The target was a Pseudomonas response regulator with CheY-like receiver, AAA-type ATPase and DNA-binding domains, possibly represented here by just one domain.

Target sequence: MMFDHDLLTAAEREAIIAAMQEPGLLPQKVLIVEDDPCTREMLADILHVNGLLCLEASSADEAMRSLDIDSSIGLVITDLRMRPLNGLELISNIRESEWADMPIVIISGDADVRDAIEAMRLSVVDFLLKPIDPDELITLVNLQLGLTPDE

Starting binder: SGAAEAVAEIKRSGVVLRETLRRIFSIVGESVLENASGSDREKMLASFQEDLAILQSLKAYLEKNGEGLAARRSIVAARQVMRVLRRLIKRLQ

Backbone model:
Amino acid sequence: MMFDHDLLTAAEREAIIAAMQEPGLLPQKVLIVEDDPCTREMLADILHVNGLLCLEASSADEAMRSLDIDSSIGLVITDLRMRPLNGLELISNIRESEWADMPIVIISGDADVRDAIEAMRLSVVDFLLKPIDPDELITLVNLQLGLTPDE
Amino acid sequence: SGAAEAVAEIKRSGVVLRETLRRIFSIVGESVLENASGSDREKMLASFQEDLAILQSLKAYLEKNGEGLAARRSIVAARQVMRVLRRLIKRLQ
Repeated sequence: MMFDHDLLTAAEREAIIAAMQEPGLLPQKVLIVEDDPCTREMLADILHVNGLLCLEASSADEAMRSLDIDSSIGLVITDLRMRPLNGLELISNIRESEWADMPIVIISGDADVRDAIEAMRLSVVDFLLKPIDPDELITLVNLQLGLTPDE
Repeated sequence: SGAAEAVAEIKRSGVVLRETLRRIFSIVGESVLENASGSDREKMLASFQEDLAILQSLKAYLEKNGEGLAARRSIVAARQVMRVLRRLIKRLQ
């Protein structure tokens, strides 16, 4: 069986087949981009407790690799302060790529007006200051992924 | 009439998405891409680029005018299909 694996991943093929049978959304994951392991784990825990699948990246480079490998990523949550590329540079790279319309949420503990202006120019969905209210984050994630709020 | 127009666009976007997915699956399933001549490759590329433009327009319409869960789900579905189309376009170029 040769023709599908060179053009599409097995996961992409299965998702296309499923979508052809029923109108609906393909399975989705949230990509968390945060270099601080405590914050990254906290965000992943908030998502997991609410039944959301996620992937974790500790750098902008790892995030871009995750996007390339996993086509099911439907939302990126990124911190601003990372090295060697900061969060705004990551978002700029995403906007110039095949994932240009990816919804992106910024989370930061230290943002100023210039950061907010740049985020708006890069069409981010929202810019959240730490500490994060878990209910606000989950509401935003569900909205962006087209999911019914857990009632 | 505005509400009826929005419902019609949501329904049309679902039809466009399903037909676009069927076209993509037909090409992948028949190995047409691997054996295509230069002329056939150009026709496939043009078709996928047209599909992408249609989906972009529908997505933009829904982002501006759509309300509620159905519109959001159509926007997400369009985004998902557009990602597949972009990969196919890249491979054909």

All structures and binding outcomes here were computed, not measured.

## Design 1

We begin with three replacements in the binder's fourth helix: Arg79 to Leu, Gln80 to His and Met82 to Phe. Arg79 and Gln80 had hydrogen-bonded to the target backbone at Asp101 and Leu26, respectively, while Met82 had no steady partner.

Predictions suggested much poorer binding than for the baseline, the best design so far. No reliable pose emerged, though leucine could not have kept arginine's side-chain hydrogen bond.

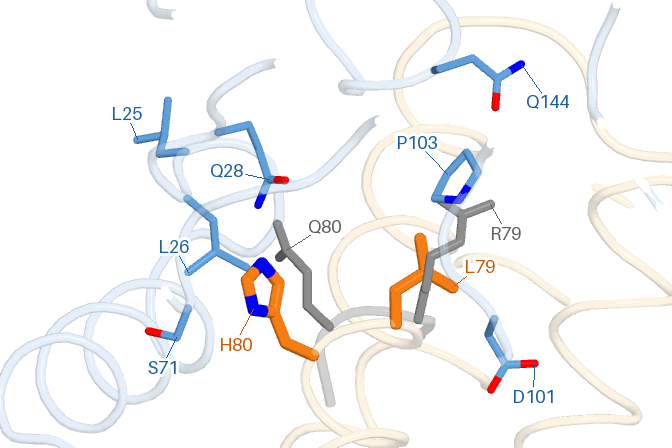
Arg79 to Leu and Gln80 to His near target Leu26 and Asp101, with old side chains gray, new ones orange and target residues blue. Dashes in these pictures mark polar contacts in a single prediction; the text counts only contacts that most of the models share.

## Design 2

Back on the starting binder, Ser31 went to Glu, Ala77 to Arg and Arg91 to Asp. Ser31 had no steady contact, Ala77 grazed target Leu25, and Arg91 bonded to the backbone of target Asp6 and lay against Leu7.

The predicted complex was greatly destabilized, and its arrangement uncertain. Aspartate near the target's acidic Asp6 may have been repelled.

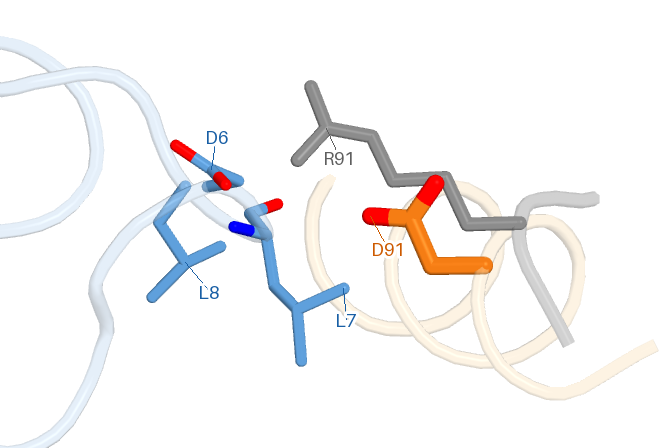
Arg91 to Asp, with target Asp6, Leu7 and Leu8.

## Design 3

Here the replacements were Val28 to Asn, Arg87 to Ala and Leu88 to Ala. On the target, Val28 had touched Phe3 and Leu8, Arg87 had formed a salt bridge with Glu12, and Leu88 had met Leu7.

The computed effect was about neutral, so the baseline stayed. The binder sat differently, with Ala87 against target Glu98 and the other two lacking steady contacts. The new pose perhaps offset those losses.

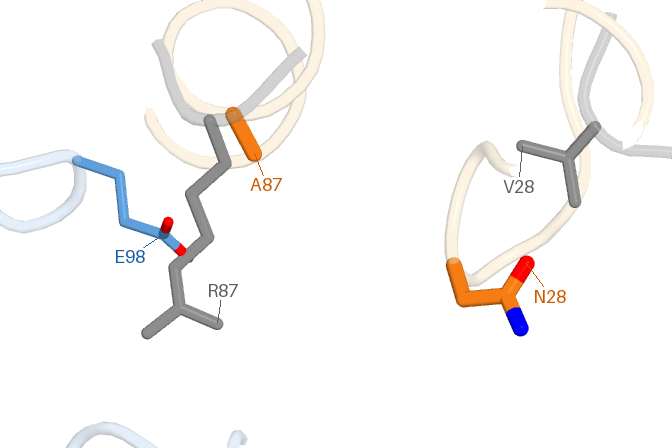
Arg87 to Ala and Val28 to Asn, with target Glu98 and the old binder laid onto the new pose.

## Design 4

Phe25 went to Tyr, Arg73 to Leu and Arg91 to Lys. Phe25 had rested on target Ile17 and Met20, Arg73 on target Leu25 and Gly146, bonding to the latter's backbone, and Arg91 on target Asp6 and Leu7.

The predicted hold was looser, without a dependable pose. Keeping a positive charge at binder position 91 was not enough in this combination.

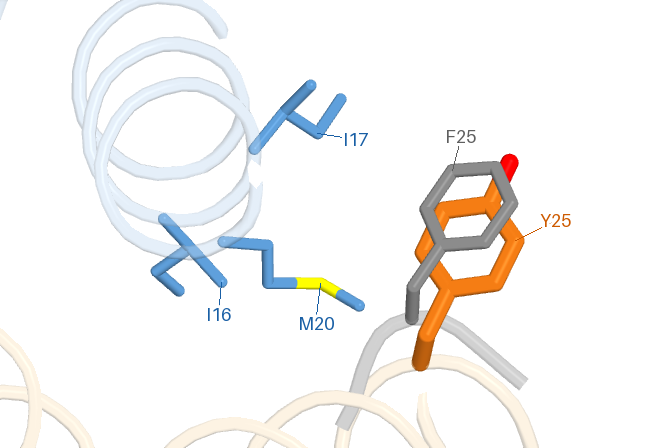
Phe25 to Tyr, with target Ile16, Ile17 and Met20.

## Design 5

Next came Lys59 to Ile, Arg83 to Gln and Arg91 to His. Lys59 had brushed target Asp101, Arg83 had bonded to the backbone of target Ile73 and touched Met102, and Arg91 had met target Asp6.

Modelling suggested far poorer binding and gave no trustworthy placement. Shorter side chains may have failed to reach the backbone oxygens.

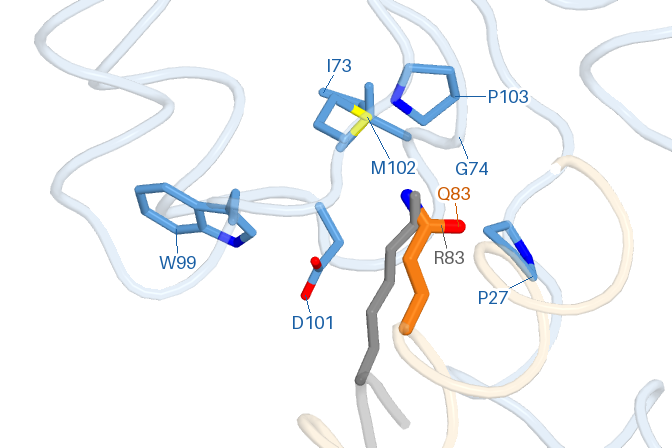
Arg83 to Gln, with target Ile73, Trp99 and Met102.

## Design 6

Gly29 went to Leu, Ala77 to Met and Lys90 to His. The originals had only skimmed the target, at Phe3, Leu25 and Glu98, respectively.

The modelled complex was less stable, its geometry unresolved. Such light contacts explained little, although the first two replacements might have caused crowding.

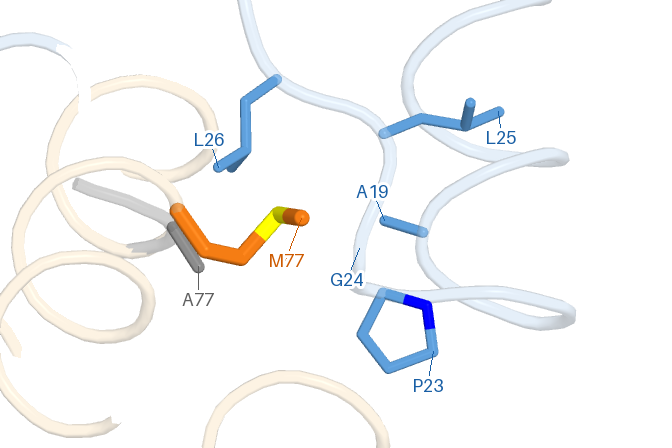
Ala77 to Met, with target Pro23, Gly24 and Leu25.

## Design 7

This design combined Lys59 to Asp, Gln80 to Arg and Arg91 to Asp. The old residues had lain near target Asp101, Leu26 and Asp6, in that order.

The predicted effect was strongly unfavorable, with no credible pose. Both new aspartates could have faced acidic target residues.

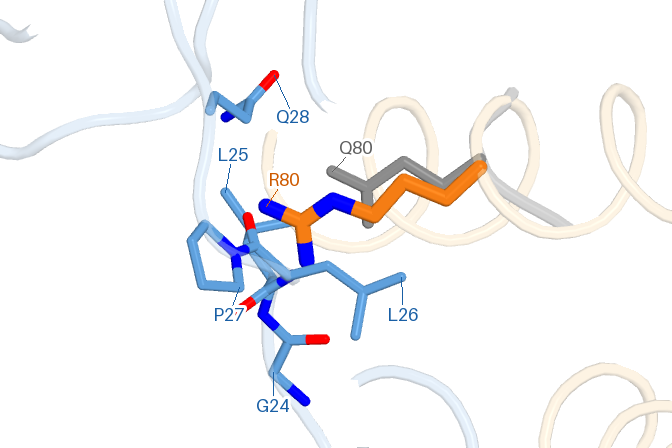
Gln80 to Arg laid onto the earlier pose, with target Leu25, Leu26 and Gln28.

## Design 8

Gln80 to Arg and Arg91 to Asp returned, again altering the partners of target Leu26 and Asp6. With them came Arg18 to Ala, where arginine had touched target Pro23.

The expected grip was weaker than the baseline's, and the pose doubtful. The decline was smaller than in design 7, perhaps because binder Lys59 mattered more than Arg18.

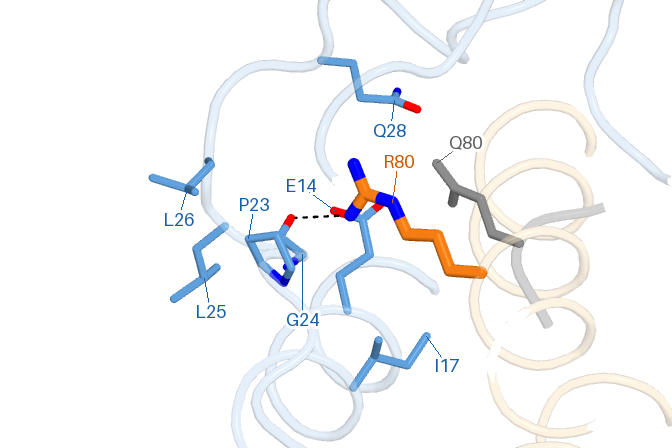
Gln80 to Arg, with target Gly24, Leu25 and Leu26.

## Design 9

Arg22 went to Leu, Val28 to Met and Arg72 to Asp. Their target partners had been Met20 for Arg22, Phe3 and Leu8 for Val28, and Leu143 for Arg72.

Calculations pointed to much poorer binding, with no settled pose. Short, charged aspartate probably made a poor neighbor for the target's leucine.

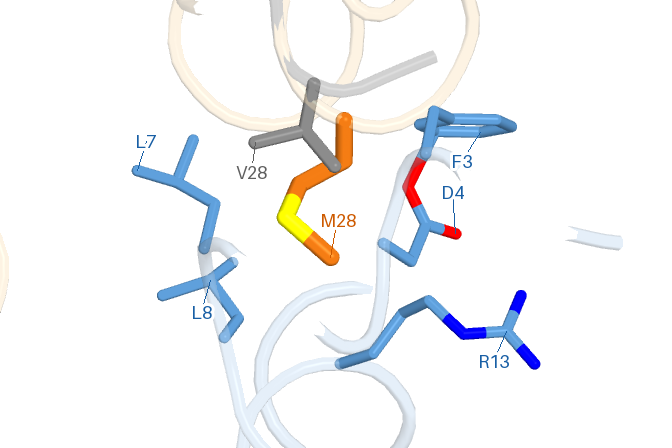
Val28 to Met laid onto the earlier pose, with target Phe3, Leu7 and Leu8.

## Design 10

The replacements were Arg73 to Glu, Arg83 to Tyr and Arg86 to Asn. The first two arginines had bonded to the target backbone at Gly146 and Ile73, and the third had formed a salt bridge with target Asp101.

The computed complex lost a great deal of stability and had no clear arrangement. Removing three positive charges likely suited this acidic target badly.

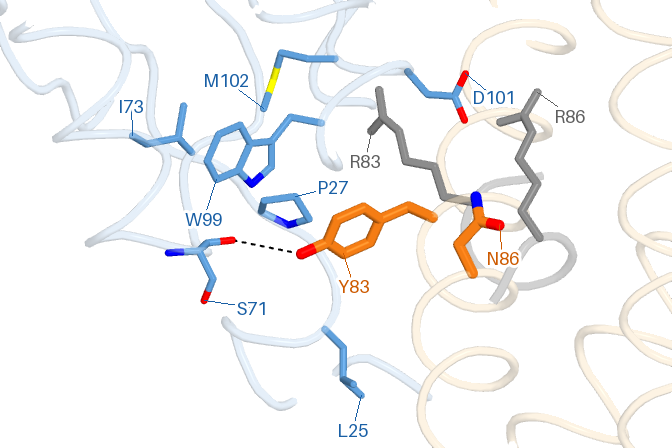
Arg83 to Tyr and Arg86 to Asn, with target Ile73, Trp99 and Asp101.

## Design 11

Arg72 went to Glu, Ala77 to Glu and Arg86 to Ile. They had been beside target Leu143, Leu25 and Asp101, respectively.

This was predicted to be very unfavorable, and the binder could not be placed reliably. Added negative charge and the loss of a salt bridge may both have contributed.

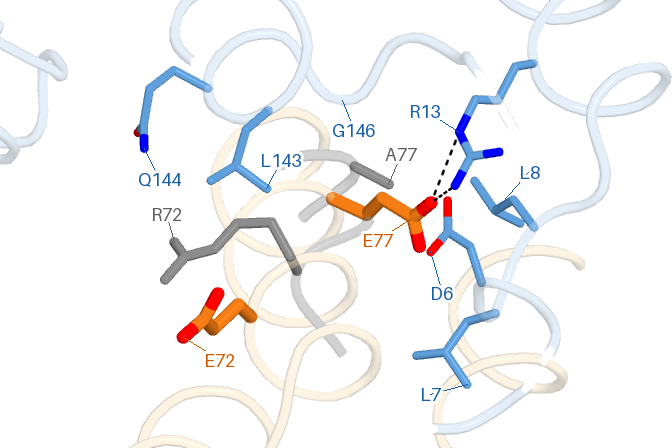
Ala77 to Glu and Arg72 to Glu, with target Leu7, Arg13 and Leu143.

## Design 12

Now came Ser31 to Glu, Ala77 to Arg and Gln80 to Arg. Ser31 had no steady partner, while Ala77 and Gln80 adjoined target Leu25 and Leu26.

The modelled hold was far looser, with an uncertain pose. Extra arginines were no general remedy, perhaps because this target loop offered little room.

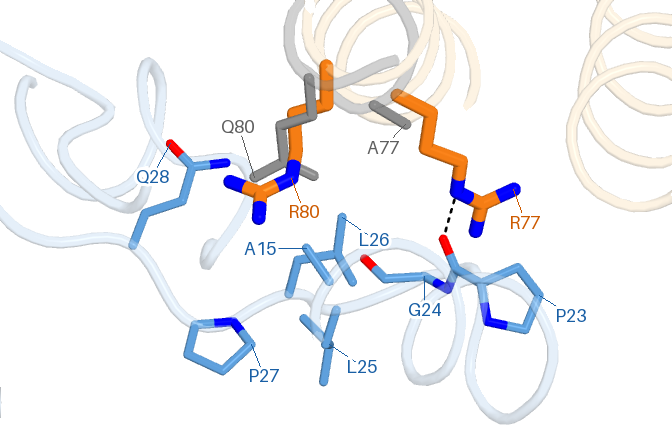
Gln80 to Arg and Ala77 to Arg, with target Pro23, Leu25 and Leu26.

## Design 13

Arg79 went to Tyr, Arg86 to Gln and Leu88 to His. Both arginines had engaged target Asp101, Arg79 also touching Pro103, and Leu88 had rested on target Leu7.

Predictions indicated much poorer binding and no firm pose. Since design 3 had tolerated losing Leu88, suspicion fell on the arginine replacements, though histidine was not cleared.

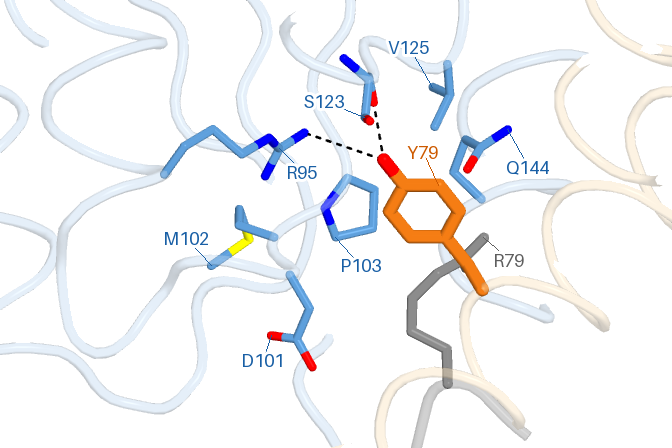
Arg79 to Tyr, with target Asp101, Pro103 and Gln144.

## Design 14

We then had Ala77 to Met, Arg79 to Asn and Arg86 to Asn, at positions that had grazed target Leu25 or engaged target Asp101.

The predicted complex was sharply destabilized, its pose unresolved. Asparagine can hydrogen-bond, but probably lacked the reach and charge needed here.

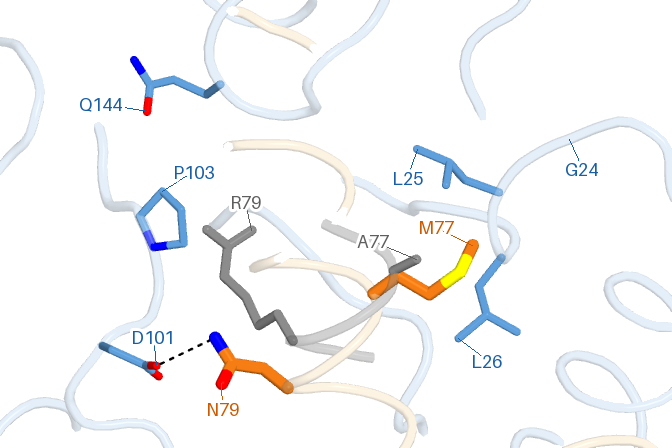
Arg79 to Asn and Ala77 to Met, with target Leu25, Asp101 and Pro103.

## Design 15

Arg22 went to Gln, Ser37 to Arg and Met44 to Lys. Arg22 had leaned on target Met20, and the other two had no steady contacts.

The computed effect was strongly favorable, and this became the baseline. In a shifted pose, binder Arg37 formed a salt bridge with target Asp6, despite nearby Arg13. Gln22 skimmed target Met20 through Pro23, and Lys44 brushed target His5 and Leu7.

Elsewhere, binder Phe25 moved onto target Ala19 and Pro23, binder Glu30 met target Met20, and binder Leu21 left target Ile16. Charge pairing plausibly helped, but no replacement was tested alone.

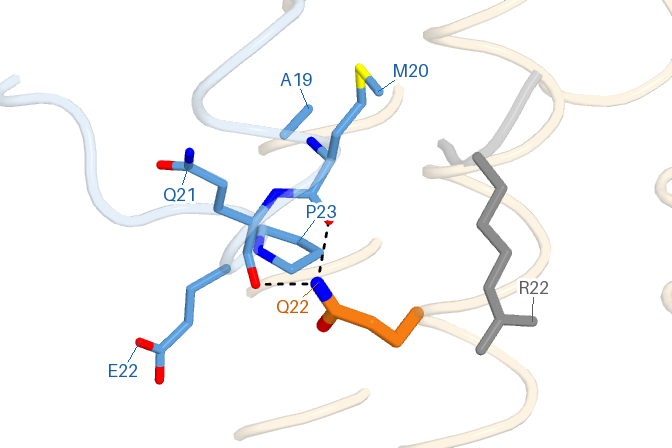
Arg22 to Gln, with target Ala19 through Pro23 and the old binder laid onto the new pose.

## Design 16

On that baseline, Leu33 went to Arg, Arg37 to Gln and Ala77 to Val. Leu33 had covered target Arg13, Ile16 and Met20, Arg37 had paired with target Asp6, and Ala77 had touched target Pro23.

The predicted hold was much looser. On the target, Arg33 kept only Ile16, Gln37 merely grazed His5 and Asp6, and Val77 met Ala19 and Leu26. Binder Phe25 and Glu30 lost their recently gained contacts. Poorer hydrophobic packing and the missing salt bridge were likely costs.

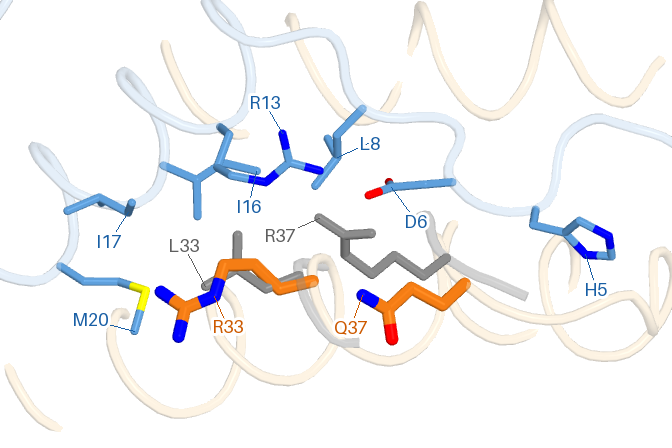
Leu33 to Arg and Arg37 to Gln, with target Asp6, Arg13, Ile16 and Met20.

## Design 17

Lys59 went to Arg, Val76 to Trp and Gln80 to His. Lys59 had brushed target Asp101, Val76 had sat against target Gly24 and Leu145, and Gln80 had skimmed target Leu26 and Gln28.

Modelling suggested far poorer binding, even though Arg59 gained a salt bridge with target Asp101. Trp76 met target Leu26 and Gln28, His80 met target Ser71, and binder Arg73 lost target Gly146. Tryptophan's bulk may have displaced that end of the helix.

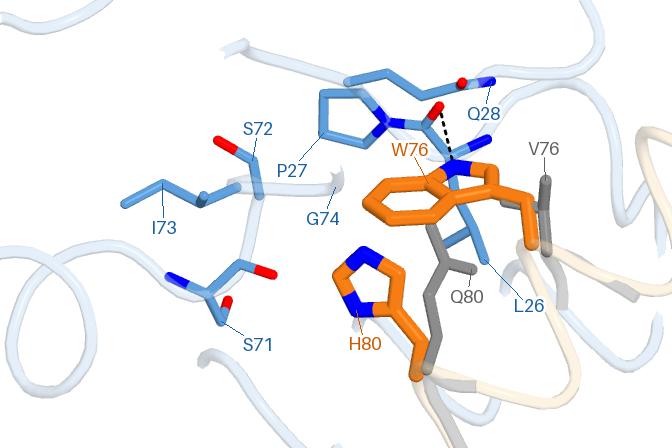
Val76 to Trp and Gln80 to His, with target Leu26, Gln28 and Ser71.

## Design 18

Leu17 went to Pro, Arg18 to Glu and Thr20 to Ser, around the start of the binder's second helix. None had steady target contacts in the baseline from design 15.

The predicted complex was more stable, and these replacements were kept. The new residues made no steady contacts either, so contacts did not explain the gain. Proline and glutamate often suit the beginning of a helix and may have steadied it.

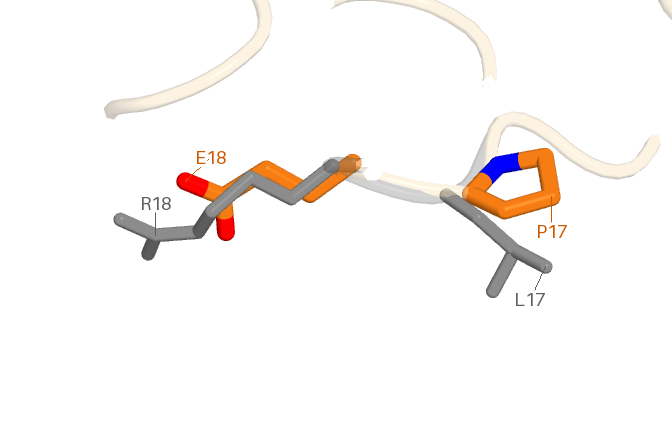
Arg18 to Glu and Leu17 to Pro, with no target residue close enough to be drawn.

## What the target wants

Design 18 was the best overall, carrying its own replacements and those of design 15. It had a confidently modelled interface and far better predicted binding than the start.

Final binder: SGAAEAVAEIKRSGVVPEESLQRIFSIVGESVLENARGSDREKKLASFQEDLAILQSLKAYLEKNGEGLAARRSIVAARQVMRVLRRLIKRLQ

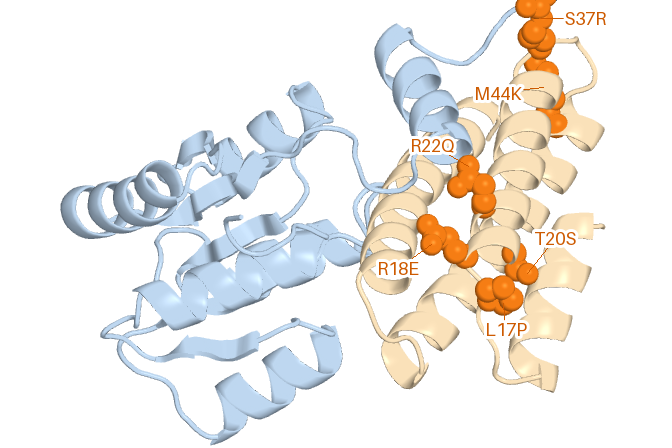
The whole final complex, with the target pale blue, the binder pale orange and side chains that differ from the start as orange spheres.

The predictions favored long, positive side chains along the binder's fourth helix. Arg86 paired with target Asp101, Lys90 with target Glu98, and Arg87 and Arg91 with target Glu12. Arg73, Arg79 and Arg83 bonded to the target backbone at Gly146, Gln144 and Ile73. In the binder's loop, Arg37 lay against target Asp6.

They also favored hydrophobic binder residues: Phe25 on target Ala19 and Pro23, Val32, Leu33, Val81 and Val84 around target Ile16, and Leu88 and Leu92 on target Leu7. Polar Gln22 bonded to the target backbone at Met20 and Gln21.

Finally, the predictions argued against acidic residues at binder positions 72, 73 and 91, losing the arginines at 79, 83 and 86, added charge at 33, and extra bulk at 76 and 77. Because replacements always came in threes, each of these preferences remained an inference.